# Substitutions in a minibinder directed at a STAS domain-containing protein

The surface covered by the binder on its target, a STAS domain-containing protein from Gammaproteobacteria, was largely helical. It comprised a tryptophan-bearing segment near the N terminus, a helix beginning with small side chains, and a leucine-rich patch. The binder was a 69-residue helical miniprotein. All structures and binding outcomes described here were computed rather than measured.

Target sequence: MSERQVVVFSVDSESYSKPWAELKALGLDAIRQGELVIDVSAWTEASSAHLAVMVYWWQSAKTIDRSVTVTGMNPTFKTLAELGGVTCIETGEPDAGH

Starting binder sequence: SEKEEIIKELREIFKDSPEGLRELDKFVKAVKDNDPDFDESKLIKIIMKSPKLREAIRLMIRLIALYLN

The two are predicted to dock like this:
Amino acid sequence: MSERQVVVFSVDSESYSKPWAELKALGLDAIRQGELVIDVSAWTEASSAHLAVMVYWWQSAKTIDRSVTVTGMNPTFKTLAELGGVTCIETGEPDAGH
Amino acid sequence: SEKEEIIKELREIFKDSPEGLRELDKFVKAVKDNDPDFDESKLIKIIMKSPKLREAIRLMIRLIALYLN
């Protein structure tokens, strides 16, 4: 049994300040290369905008039958994701409407 | 439009909070301008005290998603 390659992409602290459209595009390029893990541990702040970008990555991967899993979210990100109902980005699986 | 309806709903949630409305206006402008430098921490603090905090967070995420499109 062969497995798809898992690609790990780690953001850096400078990327937090990039325009959200640029962040959107960076994740899309990585998704096309395979099953993707995005490590955001370098982002020490949190915002709903960055969370929305991560949800966009997850949704975009789903449309091309790929997956994205976000790891390394700080506690504020995790709280926002739980409150906003978008914890699927951490699991890589749809959990809303299960 | 869905964007305008979401903004209206958010303003209703914060209608009794002058600080909340000021921070919300900054958030909406930042989303429209694609400005990553906006610090939403004050807005989030205000949201966490609201009985509609889940609705507010979901609306903010949805609004950003519409502008990212």

In the starting model, binder loop residues Asn34 and Pro36 met the target between Ser17 and Trp20. The binder's third helix placed Glu40 against target Ser47 and Ser48, and Ile44 and Met48 against target Leu80 and Leu83, respectively. Its fourth helix crossed the target from Ser48 to Val53 and also reached Lys24, Leu83 and Gly84. Each mutant was built from, and compared with, the current lead, meaning the best design up to that point. All substitutions were in the binder.

## p.Ile64Val

Bearing the p.Ile64Val substitution, the binder was predicted to bind the target far more strongly. In the fourth helix, Ile64 had rested on target Ser48, Ala49 and Ala52, whereas valine touched only the alanines. Binder Glu40 gained a hydrogen bond to the target backbone at Ala49, while Asn34 gained one at Ala21 and met Pro19. The smaller side chain may have let the helix settle closer. This mutant became the current lead.

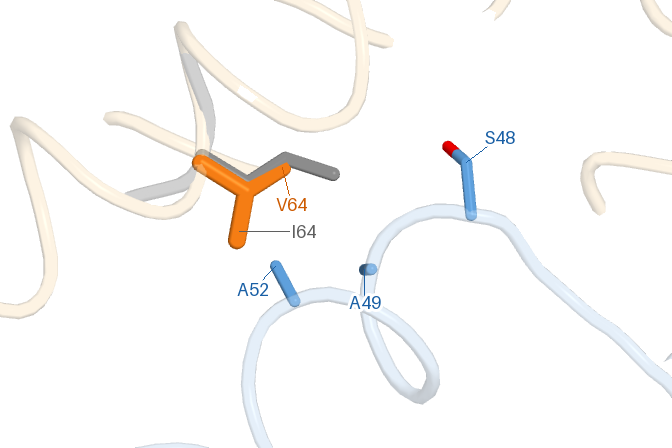
The p.Ile64Val site, with the old side chain in gray, the new one in orange, and target Ser48, Ala49 and Ala52 in blue. These views use one predicted model apiece and draw its polar contacts as dashes; a bond that most other predictions lack is treated as absent in the text.

## p.Asp35Ile

As I read the prediction, p.Asp35Ile was a non-event for binding. This loop position only grazed target Trp20 with either residue, so the hydrophobic side chain apparently found little to bury against. The lead was retained.

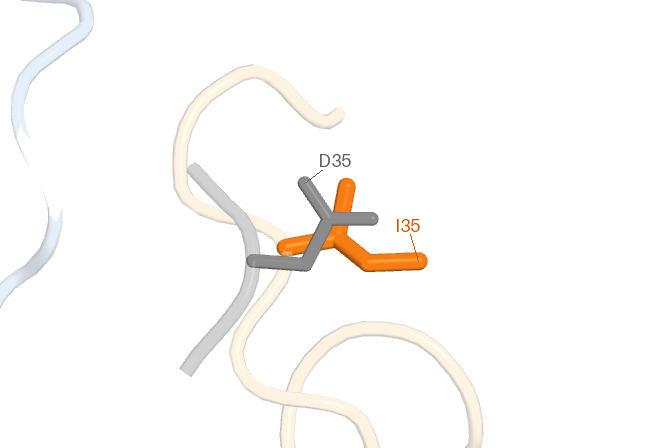
The p.Asp35Ile site, with no target residue near enough to draw.

## p.Ile61Val

When the binder was modified through p.Ile61Val, its computed affinity fell. Valine kept this fourth-helix position's contacts with target Ser48, Leu51 and Ala52, but binder Asn34 and Leu68 lost their packing against target Pro19 and Lys24, respectively. The shorter side chain probably filled the site less completely, and it was not kept.

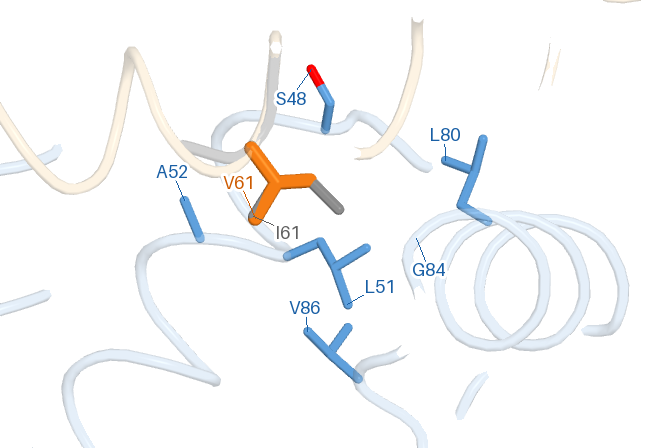
The p.Ile61Val site among target Ser48, Leu51, Ala52, Leu80, Gly84 and Val86.

## p.Ile44Phe

For the modelled complex, p.Ile44Phe was an affinity-reducing change. Phenylalanine in the third helix still lay against target Leu80, but binder Ile61 lost touch with target Ser48. The larger, rigid ring may have disturbed the neighbouring fit, and isoleucine stayed.

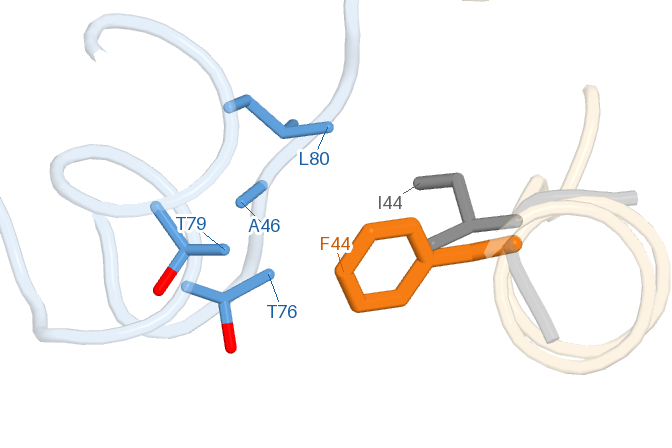
The p.Ile44Phe site beside target Ala46, Thr76, Thr79 and Leu80.

## p.Lys49Phe

Set against the current lead, p.Lys49Phe was indistinguishable in predicted binding. Neither residue at this third-helix position engaged the target consistently. Binder Glu40 lost its bond to target Ala49, and binder Ile44 and Met48 left target Leu80 and Leu83; the contacts did not explain why this cost nothing evident. The lead stood.

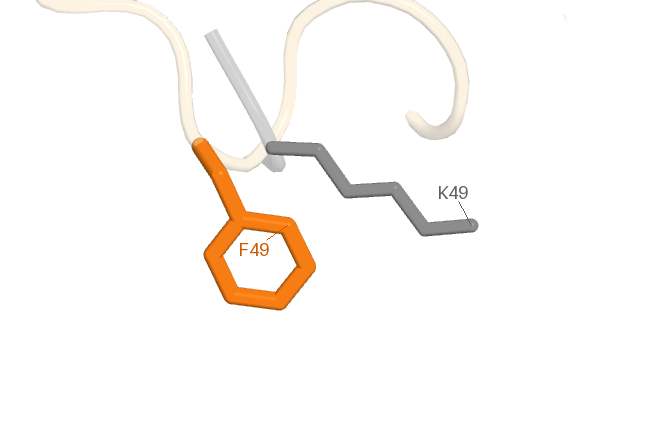
The p.Lys49Phe site, with no target residue within drawing range.

## p.Asp35Asn/p.Leu53Tyr/p.Ile57Leu

Carrying p.Asp35Asn/p.Leu53Tyr/p.Ile57Leu, the binder was expected to bind with about unchanged strength. In the fourth helix, Tyr53 gave up the contact with target Leu83, while Leu57 added target Leu80 to Leu83 and Gly84. Binder Met48 reached target Thr79. In the binder loop, Asn35 remained peripheral and Asn34 released target Pro19, Trp20 and Ala21. Gains and losses may have cancelled, and the combination was set aside.

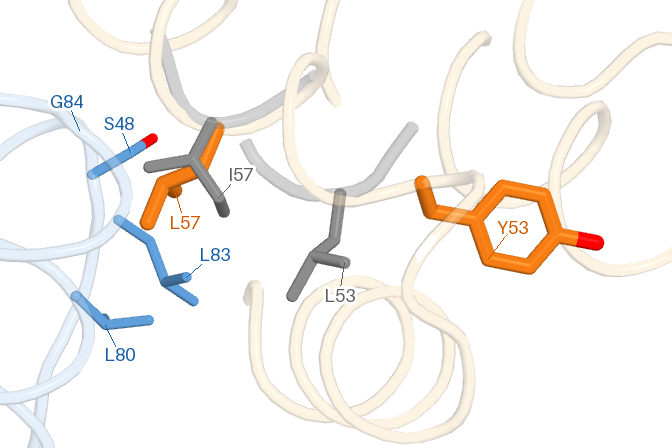
The p.Ile57Leu and p.Leu53Tyr sites with target Ser48, Leu80, Leu83 and Gly84.

## p.Ile44Tyr

In my reading, p.Ile44Tyr was a loss for predicted binding. Tyrosine preserved the contact with target Leu80 and added Thr76, so the contacts alone did not account for the decline. Together with the phenylalanine result, it suggested that an aromatic ring fitted poorly here. Ile44 was retained.

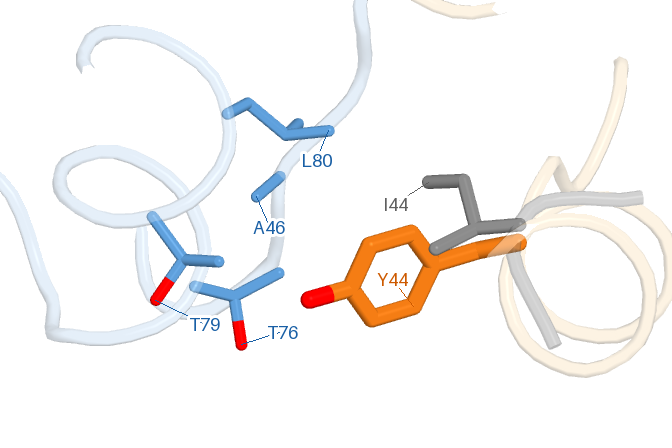
The p.Ile44Tyr site beside target Ala46, Thr76, Thr79 and Leu80.

## p.Ile44Lys

With the binder altered through p.Ile44Lys, modelled affinity dropped. Lysine still met target Leu80 and hydrogen-bonded to the backbone of target Ala46, but binder Glu40 lost its bond to target Ala49. Since a charged chain and aromatic rings alike fared worse, the site appeared to prefer a compact aliphatic residue. The lead was unchanged.

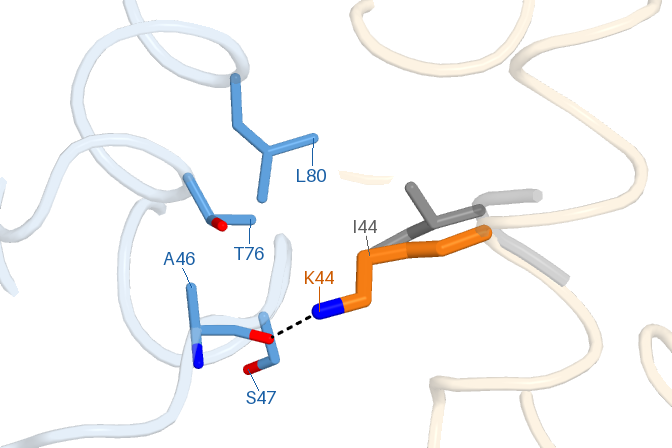
The p.Ile44Lys site with target Ala46, Ser47, Thr76 and Leu80.

## p.Lys3Arg/p.Ala30Ile/p.Leu66Ala

In the computed complex, p.Lys3Arg/p.Ala30Ile/p.Leu66Ala reduced affinity. Positions 3 and 66, in the first and fourth helices, made no lasting target contact before or after, and position 30 in the second helix still only brushed target Trp20. Binder Val31 gained Trp20, but Asn34 lost its hold on target Pro19, Trp20 and Ala21. Altered packing within the binder may have shifted the loop, although no single substitution could be blamed. None was kept.

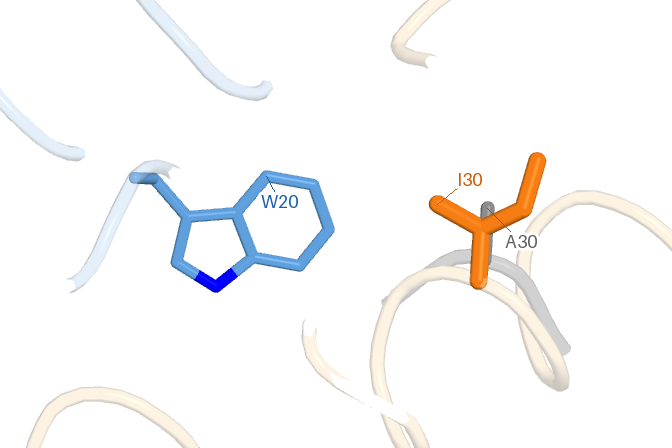
The p.Ala30Ile site next to target Trp20.

## p.Pro36Leu

Compared with the current lead, p.Pro36Leu showed much the same predicted binding. The loop proline had spanned target Ser17, Lys18, Pro19 and Trp20, of which leucine kept only Trp20, and binder Asn34 again lost its contacts. Binder Val31 and Val64 both gained the tryptophan, whose broad hydrophobic ring may have offered compensation. Proline stayed.

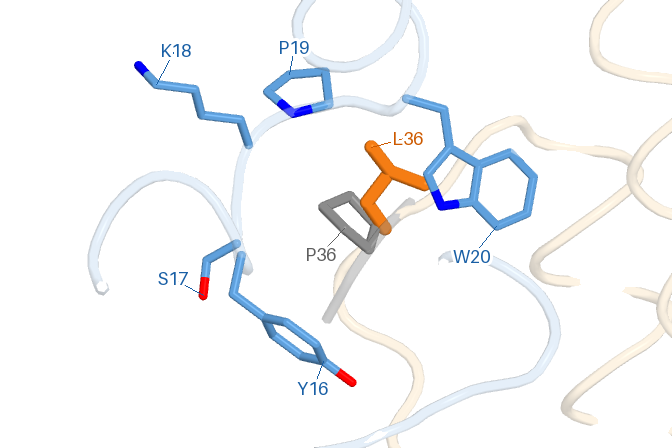
The p.Pro36Leu site along target Tyr16, Ser17, Lys18, Pro19 and Trp20.

## p.Arg54Leu/p.Arg58Ile/p.Ile61Asn

Bearing p.Arg54Leu/p.Arg58Ile/p.Ile61Asn, the binder was predicted to bind far less strongly. In the lead's fourth helix, Arg54 had lain against target Leu83, Arg58 against Gly84, and Ile61 against Ser48, Leu51 and Ala52. The mutant could not be placed reliably on the target, leaving its contacts unknown. A polar amide in a largely hydrophobic site was one plausible cause, but could not be separated from the loss of the arginines. The mutant was discarded.

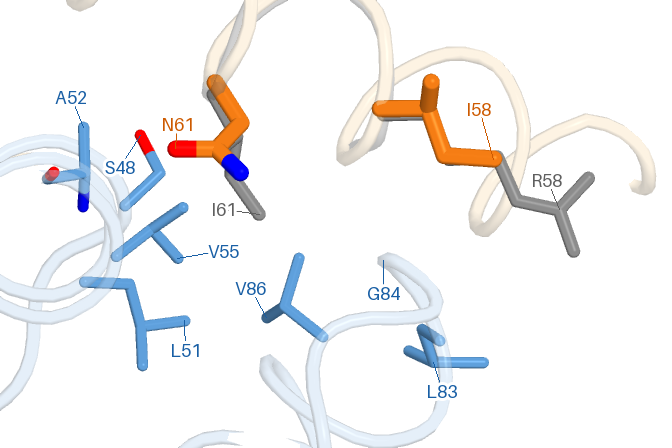
The p.Ile61Asn and p.Arg58Ile sites, laid onto the earlier design's pose, with target Ser48, Leu51, Ala52, Val55, Leu83, Gly84 and Val86.

## p.Asp35Ile/p.Met48Val/p.Asn69Tyr

I took p.Asp35Ile/p.Met48Val/p.Asn69Tyr to be a loss for computed binding. Positions 35 and 69 still only skimmed target Trp20 and Tyr56, whereas Val48 fell short of target Leu83, which methionine had reached. Binder Val31 gained Trp20, but Glu40, Ile44 and Met60 parted from target Ala49, Leu80 and Ser48, respectively. As p.Asp35Ile alone had been neutral, the shortening at position 48 was a likely but unproven cause. The lead stood.

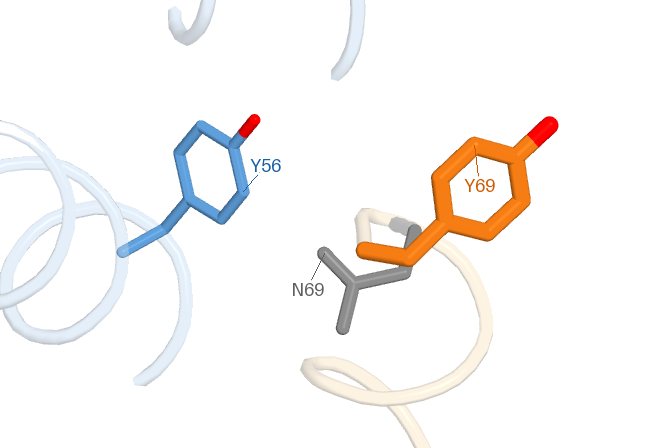
The p.Asn69Tyr site next to target Tyr56.

## p.Asp35Asn

When the binder was modified through p.Asp35Asn alone, its predicted affinity rose. Asparagine, like aspartate, scarcely met target Trp20, so the contacts offered no explanation. Nor did removal of the charge suffice, since isoleucine had brought no gain; asparagine may instead have suited the loop's conformation. Its benefit had apparently been masked earlier by p.Leu53Tyr/p.Ile57Leu. This mutant became the current lead.

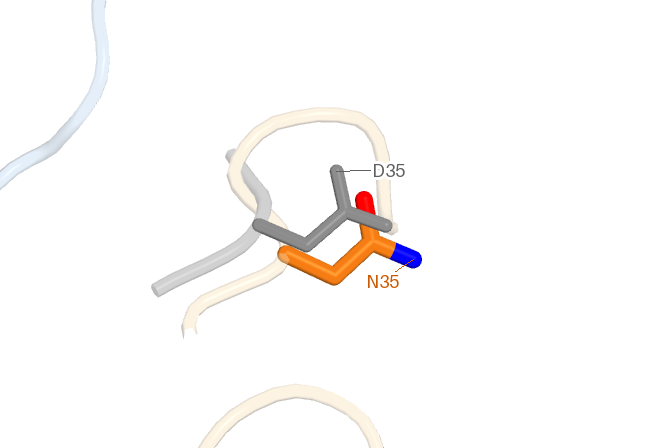
The p.Asp35Asn site, with no target residue close enough to show.

## p.Val28Ile

For the binder in complex with the target, p.Val28Ile was computed to be affinity-neutral. Neither side chain at this second-helix position held a stable target contact, so the extra carbon presumably added nothing to the interface. It was not carried forward.

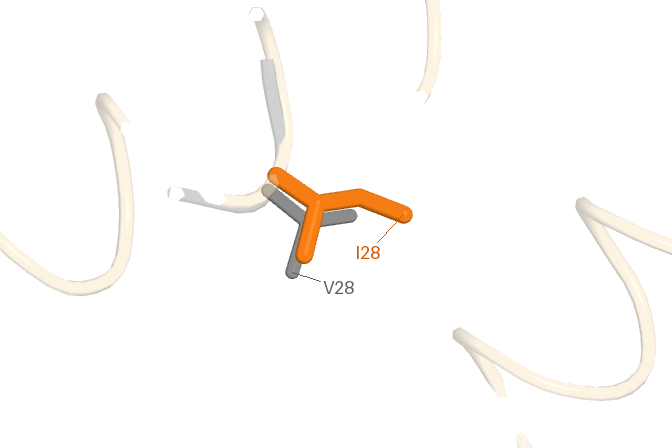
The p.Val28Ile site, with no target residue near enough to draw.

## p.Ile61His

Set against the current lead, p.Ile61His was far inferior in predicted binding. Histidine kept target Ser48 and Leu51 but exchanged Ala52 for Leu80. Binder Phe27 and Val31 gained target Ser48 and Trp20, respectively, while Glu40 lost its bond to target Ala49. The flat, polar ring probably could not fill this hydrophobic site as isoleucine had, and it was rejected.

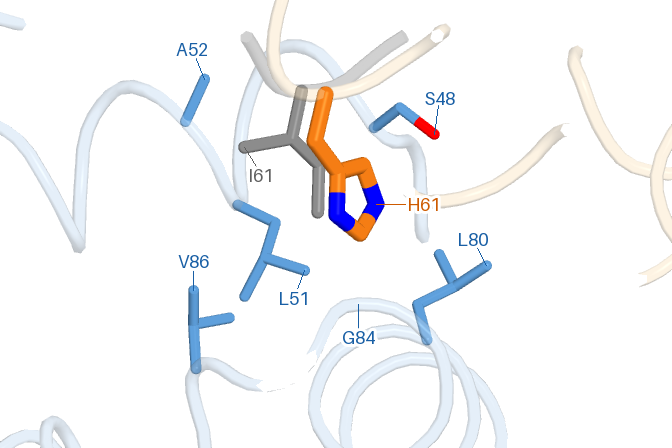
The p.Ile61His site among target Ser48, Leu51, Ala52, Leu80, Gly84 and Val86.

## p.Asn34Asp/p.Leu53Gly/p.Ala65Leu

Carrying p.Asn34Asp/p.Leu53Gly/p.Ala65Leu, the binder was expected to bind more strongly. In the current lead's model, Asn34 only grazed target Trp20, whereas Asp34 lay against Pro19 and Ala21 and hydrogen-bonded to the backbone of Trp20 and Ala21. In the fourth helix, Ala65 had hardly reached target Ala52, but Leu65 covered Ala52, Val55 and Tyr56. Position 53 had no persistent target contact in either model.

Binder Ala30 and Leu68 also gained target Trp20 and Tyr56, while Glu40 and Ile61 lost target Ala49 and Ser48, respectively. A carboxylate suits the exposed backbone amides at the start of a helix, and leucine buries more hydrophobic surface than alanine. Either could have contributed, but no substitution was tested alone. All three passed into the new lead.

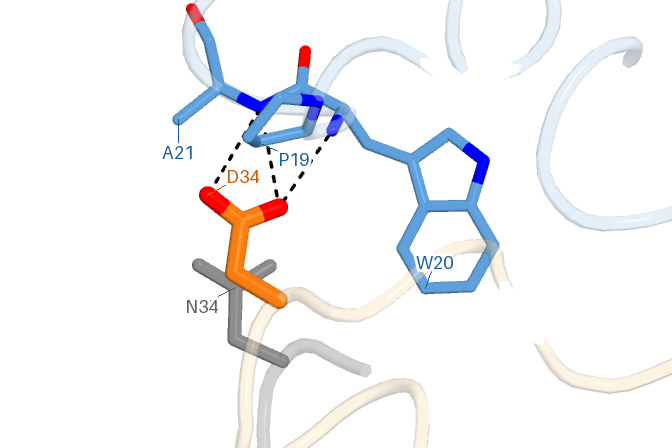
The p.Asn34Asp site with target Pro19, Trp20 and Ala21.

## p.Pro36Asp

As I saw it, p.Pro36Asp was a loss for modelled binding. Of proline's contacts from target Ser17 to Trp20, aspartate retained only Ser17. Binder Asp34 gained packing against target Trp20, but Ala30 lost it, and Leu68 no longer rested on target Lys24. Because leucine had been tolerated in an earlier lead, the position seemed to need nonpolar contact with Trp20 more than proline itself. The lead was retained.

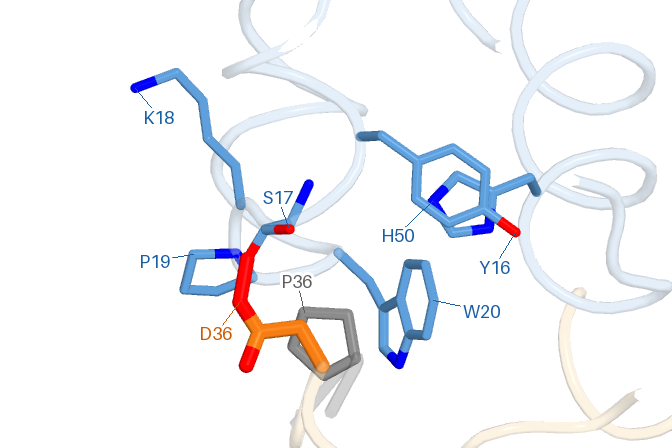
The p.Pro36Asp site with target Tyr16, Ser17, Lys18, Pro19, Trp20 and His50.

## p.Glu40Arg

With the binder altered through p.Glu40Arg, computed affinity fell sharply. Glutamate had hydrogen-bonded to the side chain and backbone of target Ser48. Arginine lost these bonds and lay against target Tyr16 and Ser47, while binder Ile44 left target Leu80. Ser48 begins a helix, where free amides and a partial positive charge favor an anion, so the charge reversal probably removed a capping interaction. Glutamate was kept.

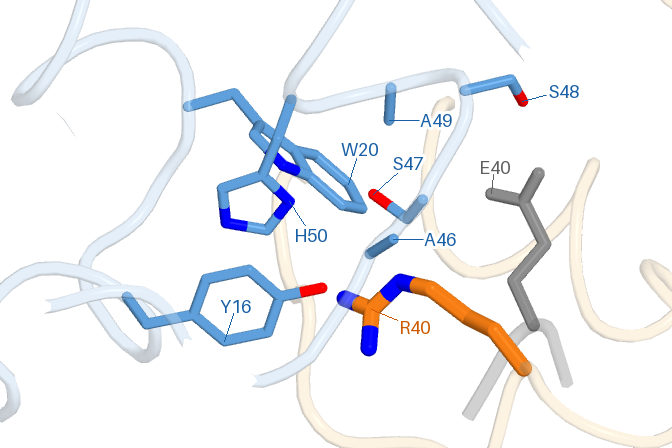
The p.Glu40Arg site with target Tyr16, Trp20, Ala46, Ser47, Ser48, Ala49 and His50.

## The final design and the preferences of the target

The best design overall carried p.Asn34Asp/p.Asp35Asn/p.Leu53Gly/p.Ile64Val/p.Ala65Leu. It was predicted to bind far better than the starting design, and its interface was modelled with confidence.

Final binder sequence: SEKEEIIKELREIFKDSPEGLRELDKFVKAVKDDNPDFDESKLIKIIMKSPKGREAIRLMIRLVLLYLN

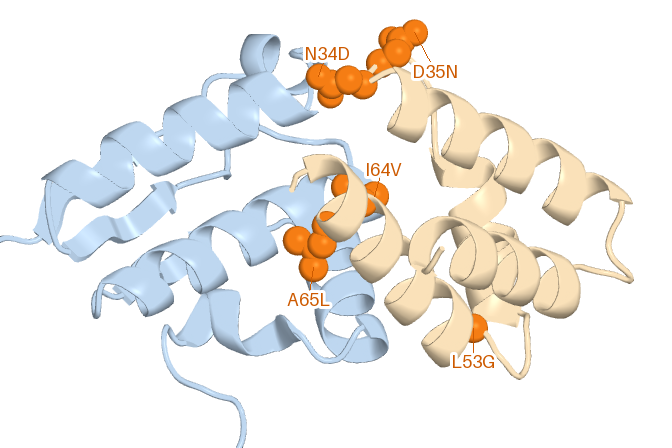
The whole final complex, with the target in pale blue, the binder in pale orange, and side chains differing from the start as orange spheres.

The predictions favored a binder that anchored polar groups at the starts of target helices and fitted aliphatic side chains closely over the adjoining surface. Binder Glu40 supplied the anchor at target Ser48, and Asp34 appeared to do likewise at Trp20 and Ala21. Around target Ala52, size mattered: isoleucine was preferred at binder position 61 and the smaller valine at 64. Binder Leu65 extended the packing to target Val55 and Tyr56, although it and Asp34 were supported only as part of a combination. Binder Ile44, Met48 and Ile57 covered target Leu80 and Leu83, and the unvaried Leu68 bridged target Trp20, Lys24, Val53 and Tyr56. In the binder loop, the models favored asparagine at 35 and a nonpolar residue at 36.

The predictions argued against arginine at binder position 40, aromatic residues or lysine at 44, smaller or polar residues at 61, aspartate at 36 and, less certainly, a shorter side chain at 48. Hydrophobic substitutions at positions with little or no target contact, such as 28, 35 and 49, brought no predicted benefit.